Researcher: An arginine on one strand of the target meets both leucines and aspartates from our antibody Fv. The target is small ribosomal subunit protein uS17 from Planctomycetota.

Its sequence is: METQKIKKSKDAVVVSKSGDKSVVCQIDYKIKHPKYGKYIRRRTKLGVHDPQNQAAIGDRVEITECRPISKTKNWRLVKVLKKAVTE

The starting Fv is: VH: QVQLVQSGAEVKKPGASVKVSCKASGYTFTDSLIHWVRQAPGQGLEWMGYILTDDNLTKYAQNFQDRVTMTRDTSISTAYMELSRLRSDDTAVYYCARVQYDGETGAMDYWGQGTTVTVSS VL: DIVMSQSPSSLSASVGDRVTITCKSSQSITRELINENALAWYQQKPGKSPKLLIYWASNRYSGVPDRFSGSGSGTDFTLTISSLQPEDFATYYCQQGYDDDTFGQGTKLEIK

This is the structural model for those sequences.
Amino acid sequence: METQKIKKSKDAVVVSKSGDKSVVCQIDYKIKHPKYGKYIRRRTKLGVHDPQNQAAIGDRVEITECRPISKTKNWRLVKVLKKAVTE
Amino acid sequence: QVQLVQSGAEVKKPGASVKVSCKASGYTFTDSLIHWVRQAPGQGLEWMGYILTDDNLTKYAQNFQDRVTMTRDTSISTAYMELSRLRSDDTAVYYCARVQYDGETGAMDYWGQGTTVTVSS
Amino acid sequence: DIVMSQSPSSLSASVGDRVTITCKSSQSITRELINENALAWYQQKPGKSPKLLIYWASNRYSGVPDRFSGSGSGTDFTLTISSLQPEDFATYYCQQGYDDDTFGQGTKLEIK
């Protein structure tokens, strides 16, 4: 059986450096409340591999789900979308 | 000066495979993605996918998912695209193009010269 | 799958004319986190590789003349050449970078 697979990408904000070549990114999304019909904002943090140390805190980045780099890290930096505003 | 130099033209029979190379110079190869885009004669541009050059992670267009393999060799700053089970409608010019990780343009700023692949019986 | 539709497929124009090419996406290509539209425009001359003209819908790439401008948001985008020059006769492609980087079918600009 042929199955076409597309890796999912998400846009996120870098919220901290968790180590060398590792960052924590935050994604925001909206869910329609099943009872009230209003949109509710949700926020999730993800461990992201940044092998070239390209991302800094505050950067907006594209991340993709990937094969585990470690047992707890399944996300990888694709590229920086917009650099953080510097003072 | 940034350059992407591709391997030479190929003539193949249906059912064969082709592997096109794209050698980068003038910048740090592992600071970018390499995209592959093809163009059949008289037709538009068709995106095939990309590779992250620092770890072999790929994203393929749905139309090519089962036939394309993208790889790279960082020691020689070279990306590769292999297309298998070739058909006559795979006749096209195949381009590689760079997108930098740094977020300035988010677009394909430098392109290879193209590699003509002809598939005929 | 995001389909990019360009209009017109071809057009003829004279040197000095103002030319407008449109590009419509089947869904919004706004990257809301950064408030930017993931749209690029490329120019391709016969026998040559494409060249980047516009990124993030409206930013001119380095070395691109002022007569080229991009505009639009969401699903509707426009490339404008304010005063057509002889070297502008080419095929123009839009491309979305929101998901899977698909191209429009192209617009061939010919001399009248």

Modeller: That is Arg76. Target residues go unprefixed, while H: and L: mark the antibody's heavy and light chains, each numbered sequentially. All structures and binding effects here are computed, not measured, and may be mistaken.

Researcher: H:Thr30 grazes Gln52, and H:Gly103 shares a backbone hydrogen bond with Val80. Should leucine in place of H:Thr30 and tryptophan in place of H:Gly103 go into affinity maturation?

Modeller: No; they are predicted to undermine binding. The mutant has no reliable pose, so contacts cannot explain why.

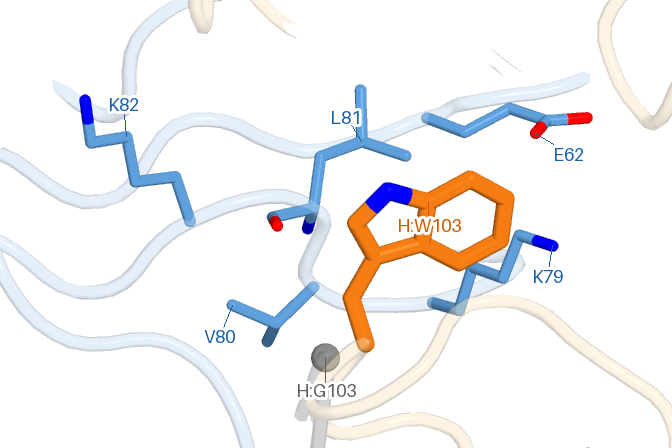
Tryptophan (orange) in place of H:Gly103 (gray), overlaid on the template's pose, with target residues including Val80 and Leu81 in blue. Throughout, dashed lines are the polar contacts of just the one model drawn; a bond that most other predictions lack is treated as absent in the text.

Researcher: H:Asp54 touches Gln52 and salt-bridges Arg76, while L:Leu33 rests against Asp11, Ala12, Val13 and Arg60. Are tyrosine in place of H:Asp54 and glutamine in place of L:Leu33 tolerated?

Modeller: Yes, with predicted affinity about unchanged. The tyrosine lies against Pro51 and Gln52, and the glutamine touches Asp11 and hydrogen-bonds to the Asp28 backbone, perhaps offsetting the lost contacts. The start remains our template, the best design so far.

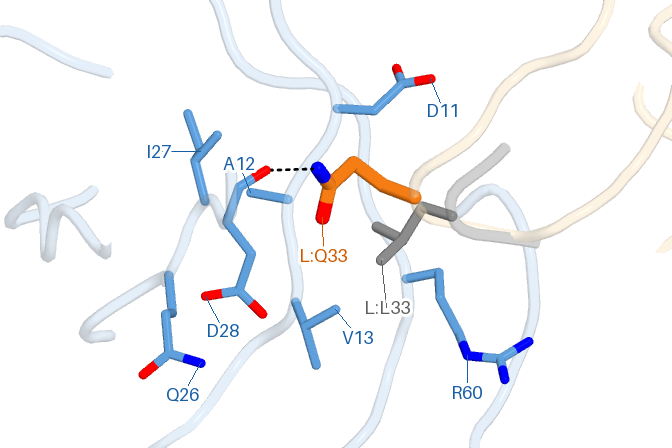
Glutamine in place of L:Leu33, with Asp11, Asp28 and Arg60.

Researcher: Does valine in place of H:Gly103, the backbone partner of Val80, improve binding on its own?

Modeller: No, predicted binding is worse, and the pose is uncertain. Valine and tryptophan both appear in weaker mutants, so this loop may need glycine's small size or flexibility.

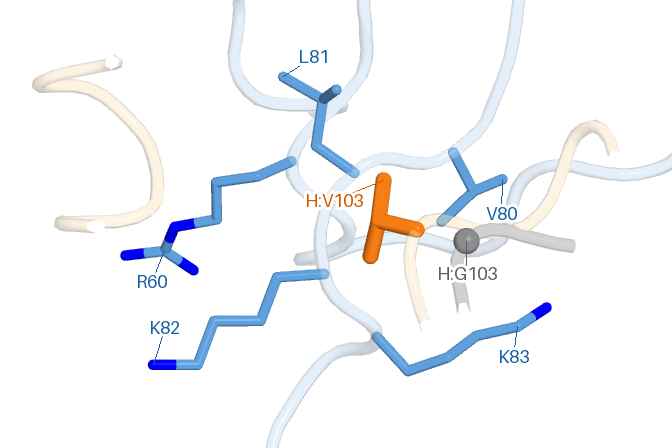
Valine in place of H:Gly103, overlaid on the template's pose near Val80, Leu81 and Lys82.

Researcher: H:Asp31 hydrogen-bonds to Gln54, and H:Thr58 has no lasting target contact. With threonine in place of H:Asp31 and alanine in place of H:Thr58, does the mutant retain less affinity than the template?

Modeller: No, it is predicted to hold far more, and becomes the template. H:Thr31 only brushes Gln52 and Gln54, but H:Ala58 pairs backbone to backbone with Gln4 and Ile6. Framework residues H:Gln65 and H:Met70 add hydrogen bonds to Lys5 and Thr3. Securing the target's N-terminal tail plausibly helps, though neither mutation can be credited alone.

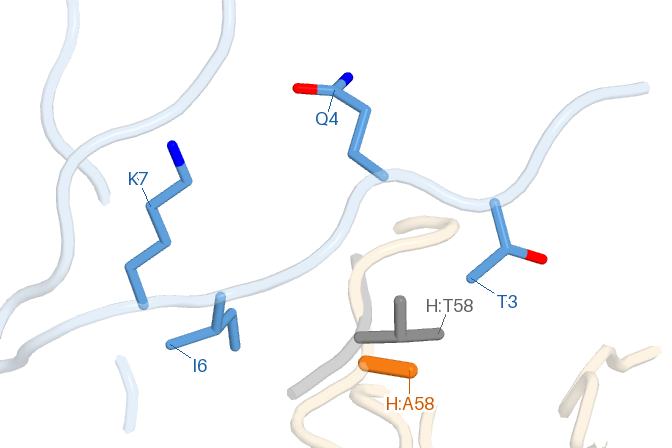
Alanine in place of H:Thr58, with Thr3, Gln4 and Ile6.

Researcher: H:Leu57 now nestles among Gln4, Ile6, Cys66 and Arg76, while H:Gly103 skims Val80 and Leu81. Should arginine in place of H:Leu57 and aspartate in place of H:Gly103 go forward?

Modeller: No; modelled binding falls sharply, and no dependable pose emerges. A positive charge beside Arg76 could be costly, as could losing the glycine again.

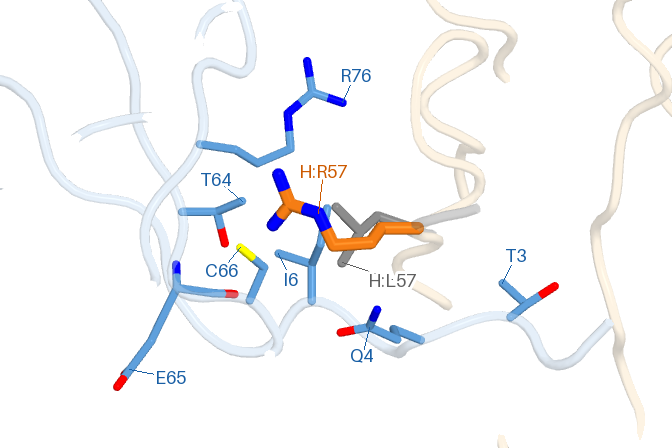
Arginine in place of H:Leu57, overlaid on the template's pose near Ile6, Cys66 and Arg76.

Researcher: H:Tyr101 contacts Gln52 and Gln54 and shares a backbone hydrogen bond with Val80. Is glutamine in place of H:Tyr101 tolerated without loss of affinity?

Modeller: Yes, and predicted affinity even improves, making this the template. Glutamine keeps the Gln54 and Val80 contacts, lies along Leu77, Val78 and Lys79, and hydrogen-bonds to the backbones of the first two. It probably fits against this strand more easily than the longer tyrosine.

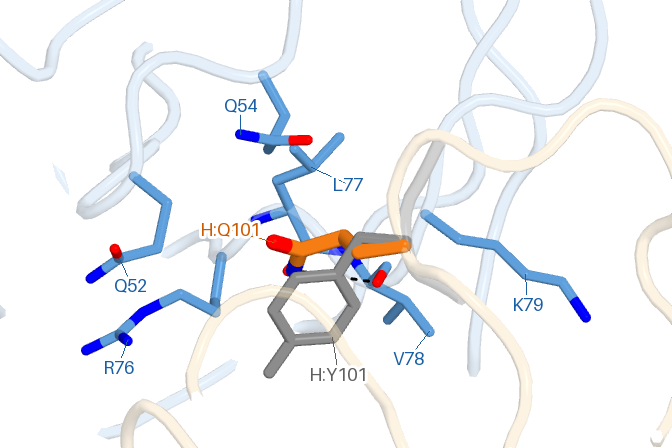
Glutamine in place of H:Tyr101, with Gln54, Leu77, Val78 and Lys79.

Researcher: H:Gly106 just reaches Lys79, and L:Leu33 still covers Asp11, Ala12, Val13 and Arg60. Do leucine in place of H:Gly106 and aspartate in place of L:Leu33 improve binding?

Modeller: No, they make predicted binding much worse. The leucine meets Lys79 and Leu81 and the aspartate salt-bridges Arg60, but H:Leu33 and H:Tyr50 lose Val78. The new contacts apparently cannot repay the nonpolar packing lost on both chains.

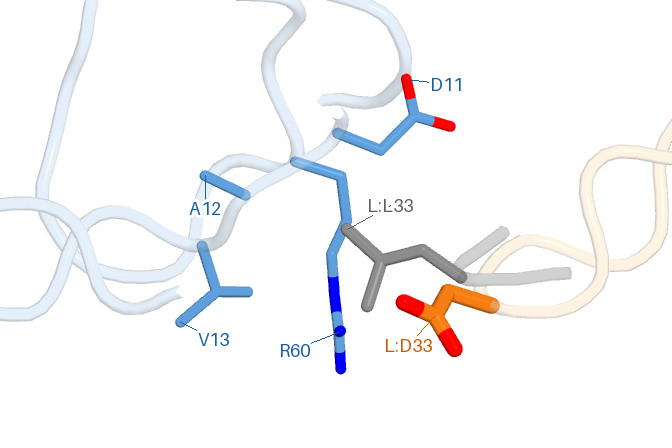
Aspartate in place of L:Leu33, with Asp11, Ala12, Val13 and Arg60.

Researcher: On the heavy chain, H:Leu33 sits against Val78. Does the mutant with phenylalanine in place of H:Leu33 retain less affinity?

Modeller: Yes, far less, by prediction. The ring reaches Val78 and Lys79, but H:Tyr50 loses Val78 and H:Gln101 loses its packing against Leu77. The extra bulk may push these neighbours off the strand.

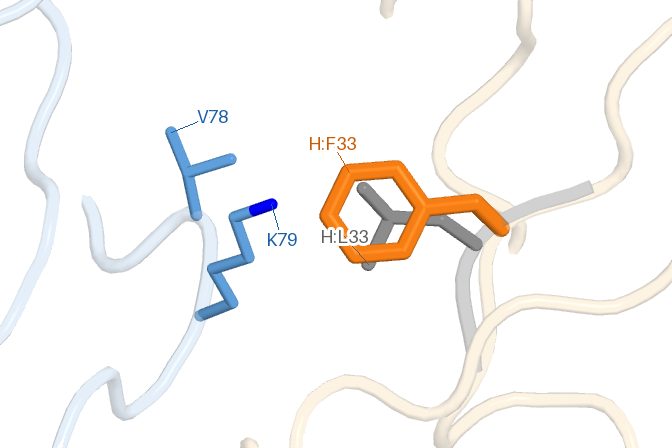
Phenylalanine in place of H:Leu33, with Val78 and Lys79.

Researcher: H:Thr30 hydrogen-bonds to Gln52, and L:Leu33 occupies its patch around Val13. Should phenylalanine in place of H:Thr30 and aspartate in place of L:Leu33 enter maturation?

Modeller: No; they are expected to weaken binding greatly. Phenylalanine touches Gln52 without the hydrogen bond, and aspartate makes a backbone hydrogen bond with Arg60 but sits near the like-charged Asp11. Both mutants carrying this aspartate fare badly, suggesting that the patch disfavors an acid, though neither isolates it.

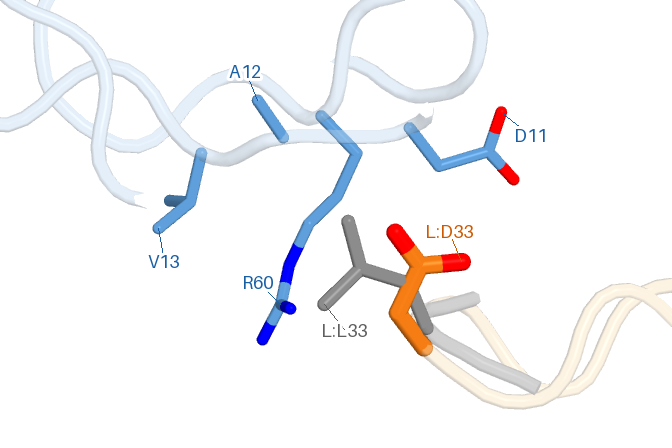
Aspartate in place of L:Leu33, near Asp11, Val13 and Arg60.

Researcher: H:Asn56 touches Thr3 and pairs with the Gln4 backbone, while H:Gly106 grazes Lys79. Are serine in place of H:Asn56 and alanine in place of H:Gly106 tolerated?

Modeller: Yes, computed affinity is about the same, and the template stays. Serine keeps the Gln4 bond, which needs no particular side chain, and alanine still only grazes Lys79.

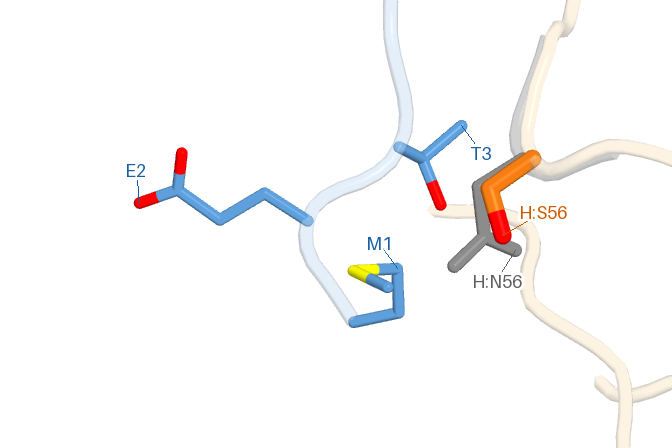
Serine in place of H:Asn56, with Met1, Glu2 and Thr3.

Researcher: H:Asp55 forms a salt bridge with Arg76; H:Asp102 forms one with Lys83 and touches Gln54. Do asparagine in place of H:Asp55 and arginine in place of H:Asp102 improve binding?

Modeller: Yes, the prediction improves, and both join the template. Asparagine packs against Arg76 and hydrogen-bonds to it, although H:Asp54 also loses its salt bridge there. The arginine salt-bridges Asp59, hydrogen-bonds to the Gln54 backbone and contacts Val80 and Lys83. Together these gains seem to outweigh the lost bridges and the like charge of Lys83.

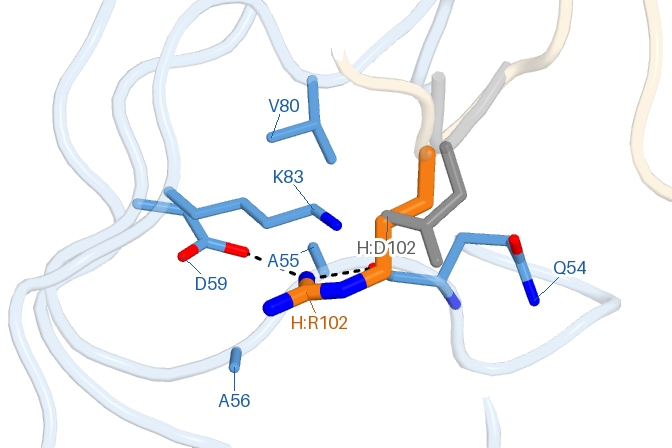
Arginine in place of H:Asp102, with Gln54, Asp59, Val80 and Lys83.

Researcher: H:Thr31 leans on Gln52 and Gln54, and L:Leu33 keeps its four partners. With alanine in place of H:Thr31 and isoleucine in place of L:Leu33, is less affinity retained?

Modeller: No, about the same is predicted, so the template stands. Alanine keeps Gln54, and isoleucine covers Asp11, Ala12, Val13 and Arg60, presumably serving as leucine does.

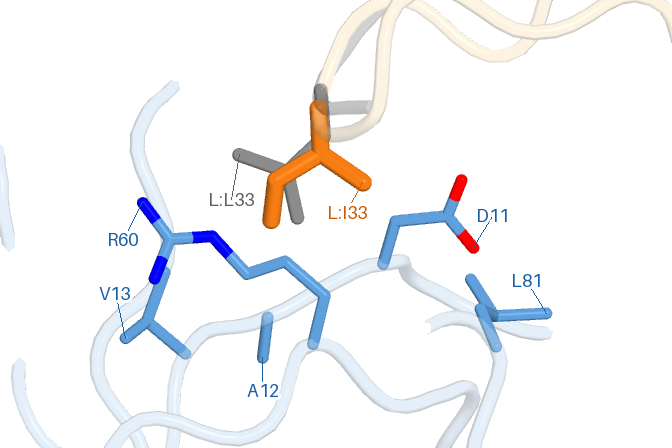
Isoleucine in place of L:Leu33, with Asp11, Ala12, Val13 and Arg60.

Researcher: H:Ala58 pairs with Gln4 and Ile6. L:Arg31 salt-bridges Asp11 and Glu62, touches Leu81 and lies near Lys79. Should tyrosine in place of H:Ala58 and serine in place of L:Arg31 go forward?

Modeller: No; they lower modelled binding. Tyrosine preserves the backbone pairing and adds packing along the tail, but serine scarcely reaches Asp11, and H:Asn55 loses Arg76. The two missing salt bridges are a likely cause, though the tyrosine may contribute.

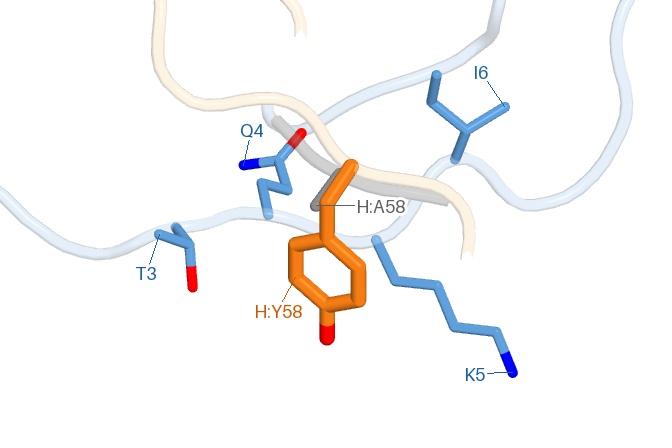
Tyrosine in place of H:Ala58, with Thr3, Gln4, Lys5 and Ile6.

Researcher: H:Asn56 now hydrogen-bonds to Met1 and Thr3 as well as Gln4. Is leucine in place of H:Asn56 tolerated?

Modeller: Yes, with predicted affinity essentially unchanged, and the template is kept. Leucine rests on Met1 and retains the Gln4 backbone bond. As with serine, that bond seems to matter more than the side chain.

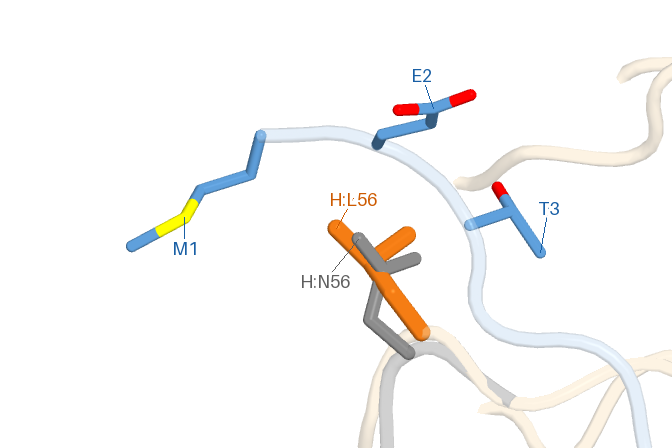
Leucine in place of H:Asn56, with Met1, Glu2 and Thr3.

Researcher: H:Leu52 touches Val78, and H:Gln101 contacts Gln54 and the strand from Leu77 to Val80. Do threonine in place of H:Leu52 and phenylalanine in place of H:Gln101 improve binding?

Modeller: No, the prediction is roughly neutral, and neither is adopted. Threonine still meets Val78. Phenylalanine loses glutamine's side-chain hydrogen bonds but keeps the strand packing and the Val80 backbone bond. Close fit may therefore count more than polarity here, with tyrosine's extra hydroxyl perhaps getting in the way.

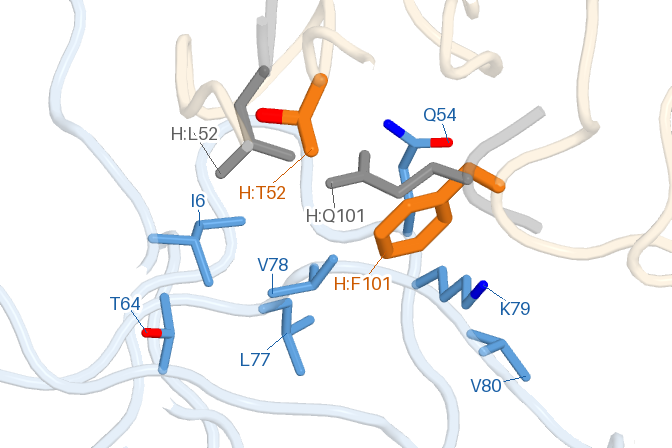
Phenylalanine in place of H:Gln101 and threonine in place of H:Leu52, with Gln54, Leu77, Val78, Lys79 and Val80.

Researcher: Which design is best overall?

Modeller: The current template, which is predicted to bind far better than the start. It carries the new residues H:Thr31, H:Asn55, H:Ala58, H:Gln101 and H:Arg102.

Its sequence is: VH: QVQLVQSGAEVKKPGASVKVSCKASGYTFTTSLIHWVRQAPGQGLEWMGYILTDNNLAKYAQNFQDRVTMTRDTSISTAYMELSRLRSDDTAVYYCARVQQRGETGAMDYWGQGTTVTVSS VL: DIVMSQSPSSLSASVGDRVTITCKSSQSITRELINENALAWYQQKPGKSPKLLIYWASNRYSGVPDRFSGSGSGTDFTLTISSLQPEDFATYYCQQGYDDDTFGQGTKLEIK

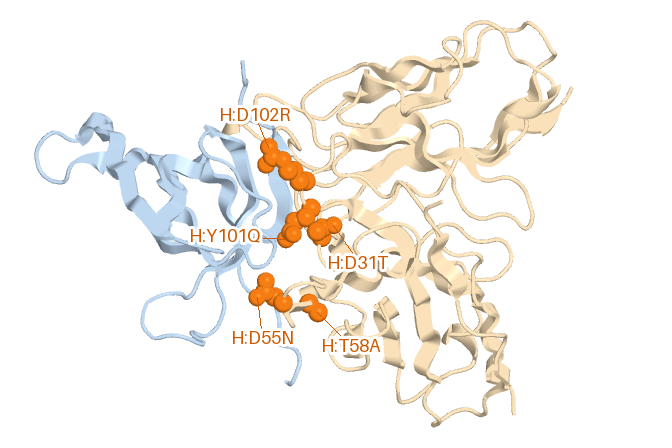
The final complex, with the target pale blue, the antibody pale orange and side chains differing from the start as orange spheres.

Researcher: What does this target want from a binder?

Modeller: The predictions favor backbone pairing at two sites: H:Asn56 and H:Ala58 along the N-terminal tail, and H:Gln101 against Val80. The side chain at H:56 can vary, while H:101 suits one that lies close along the strand, such as glutamine or phenylalanine. They also favor aliphatic packing from H:Leu33 on Val78, H:Leu57 near Ile6, and leucine or isoleucine at L:33, where glutamine also seems tolerated. Arginines at L:31 and H:102 meet the target's acids, while neutral H:Asn55 appears sufficient for Arg76.

They argue against phenylalanine at H:33 and against replacing H:Gly103. On evidence from paired mutations only, they also disfavor aspartate at L:33, arginine at H:57, losing L:Arg31, and bulky residues at H:30, H:58 or H:106.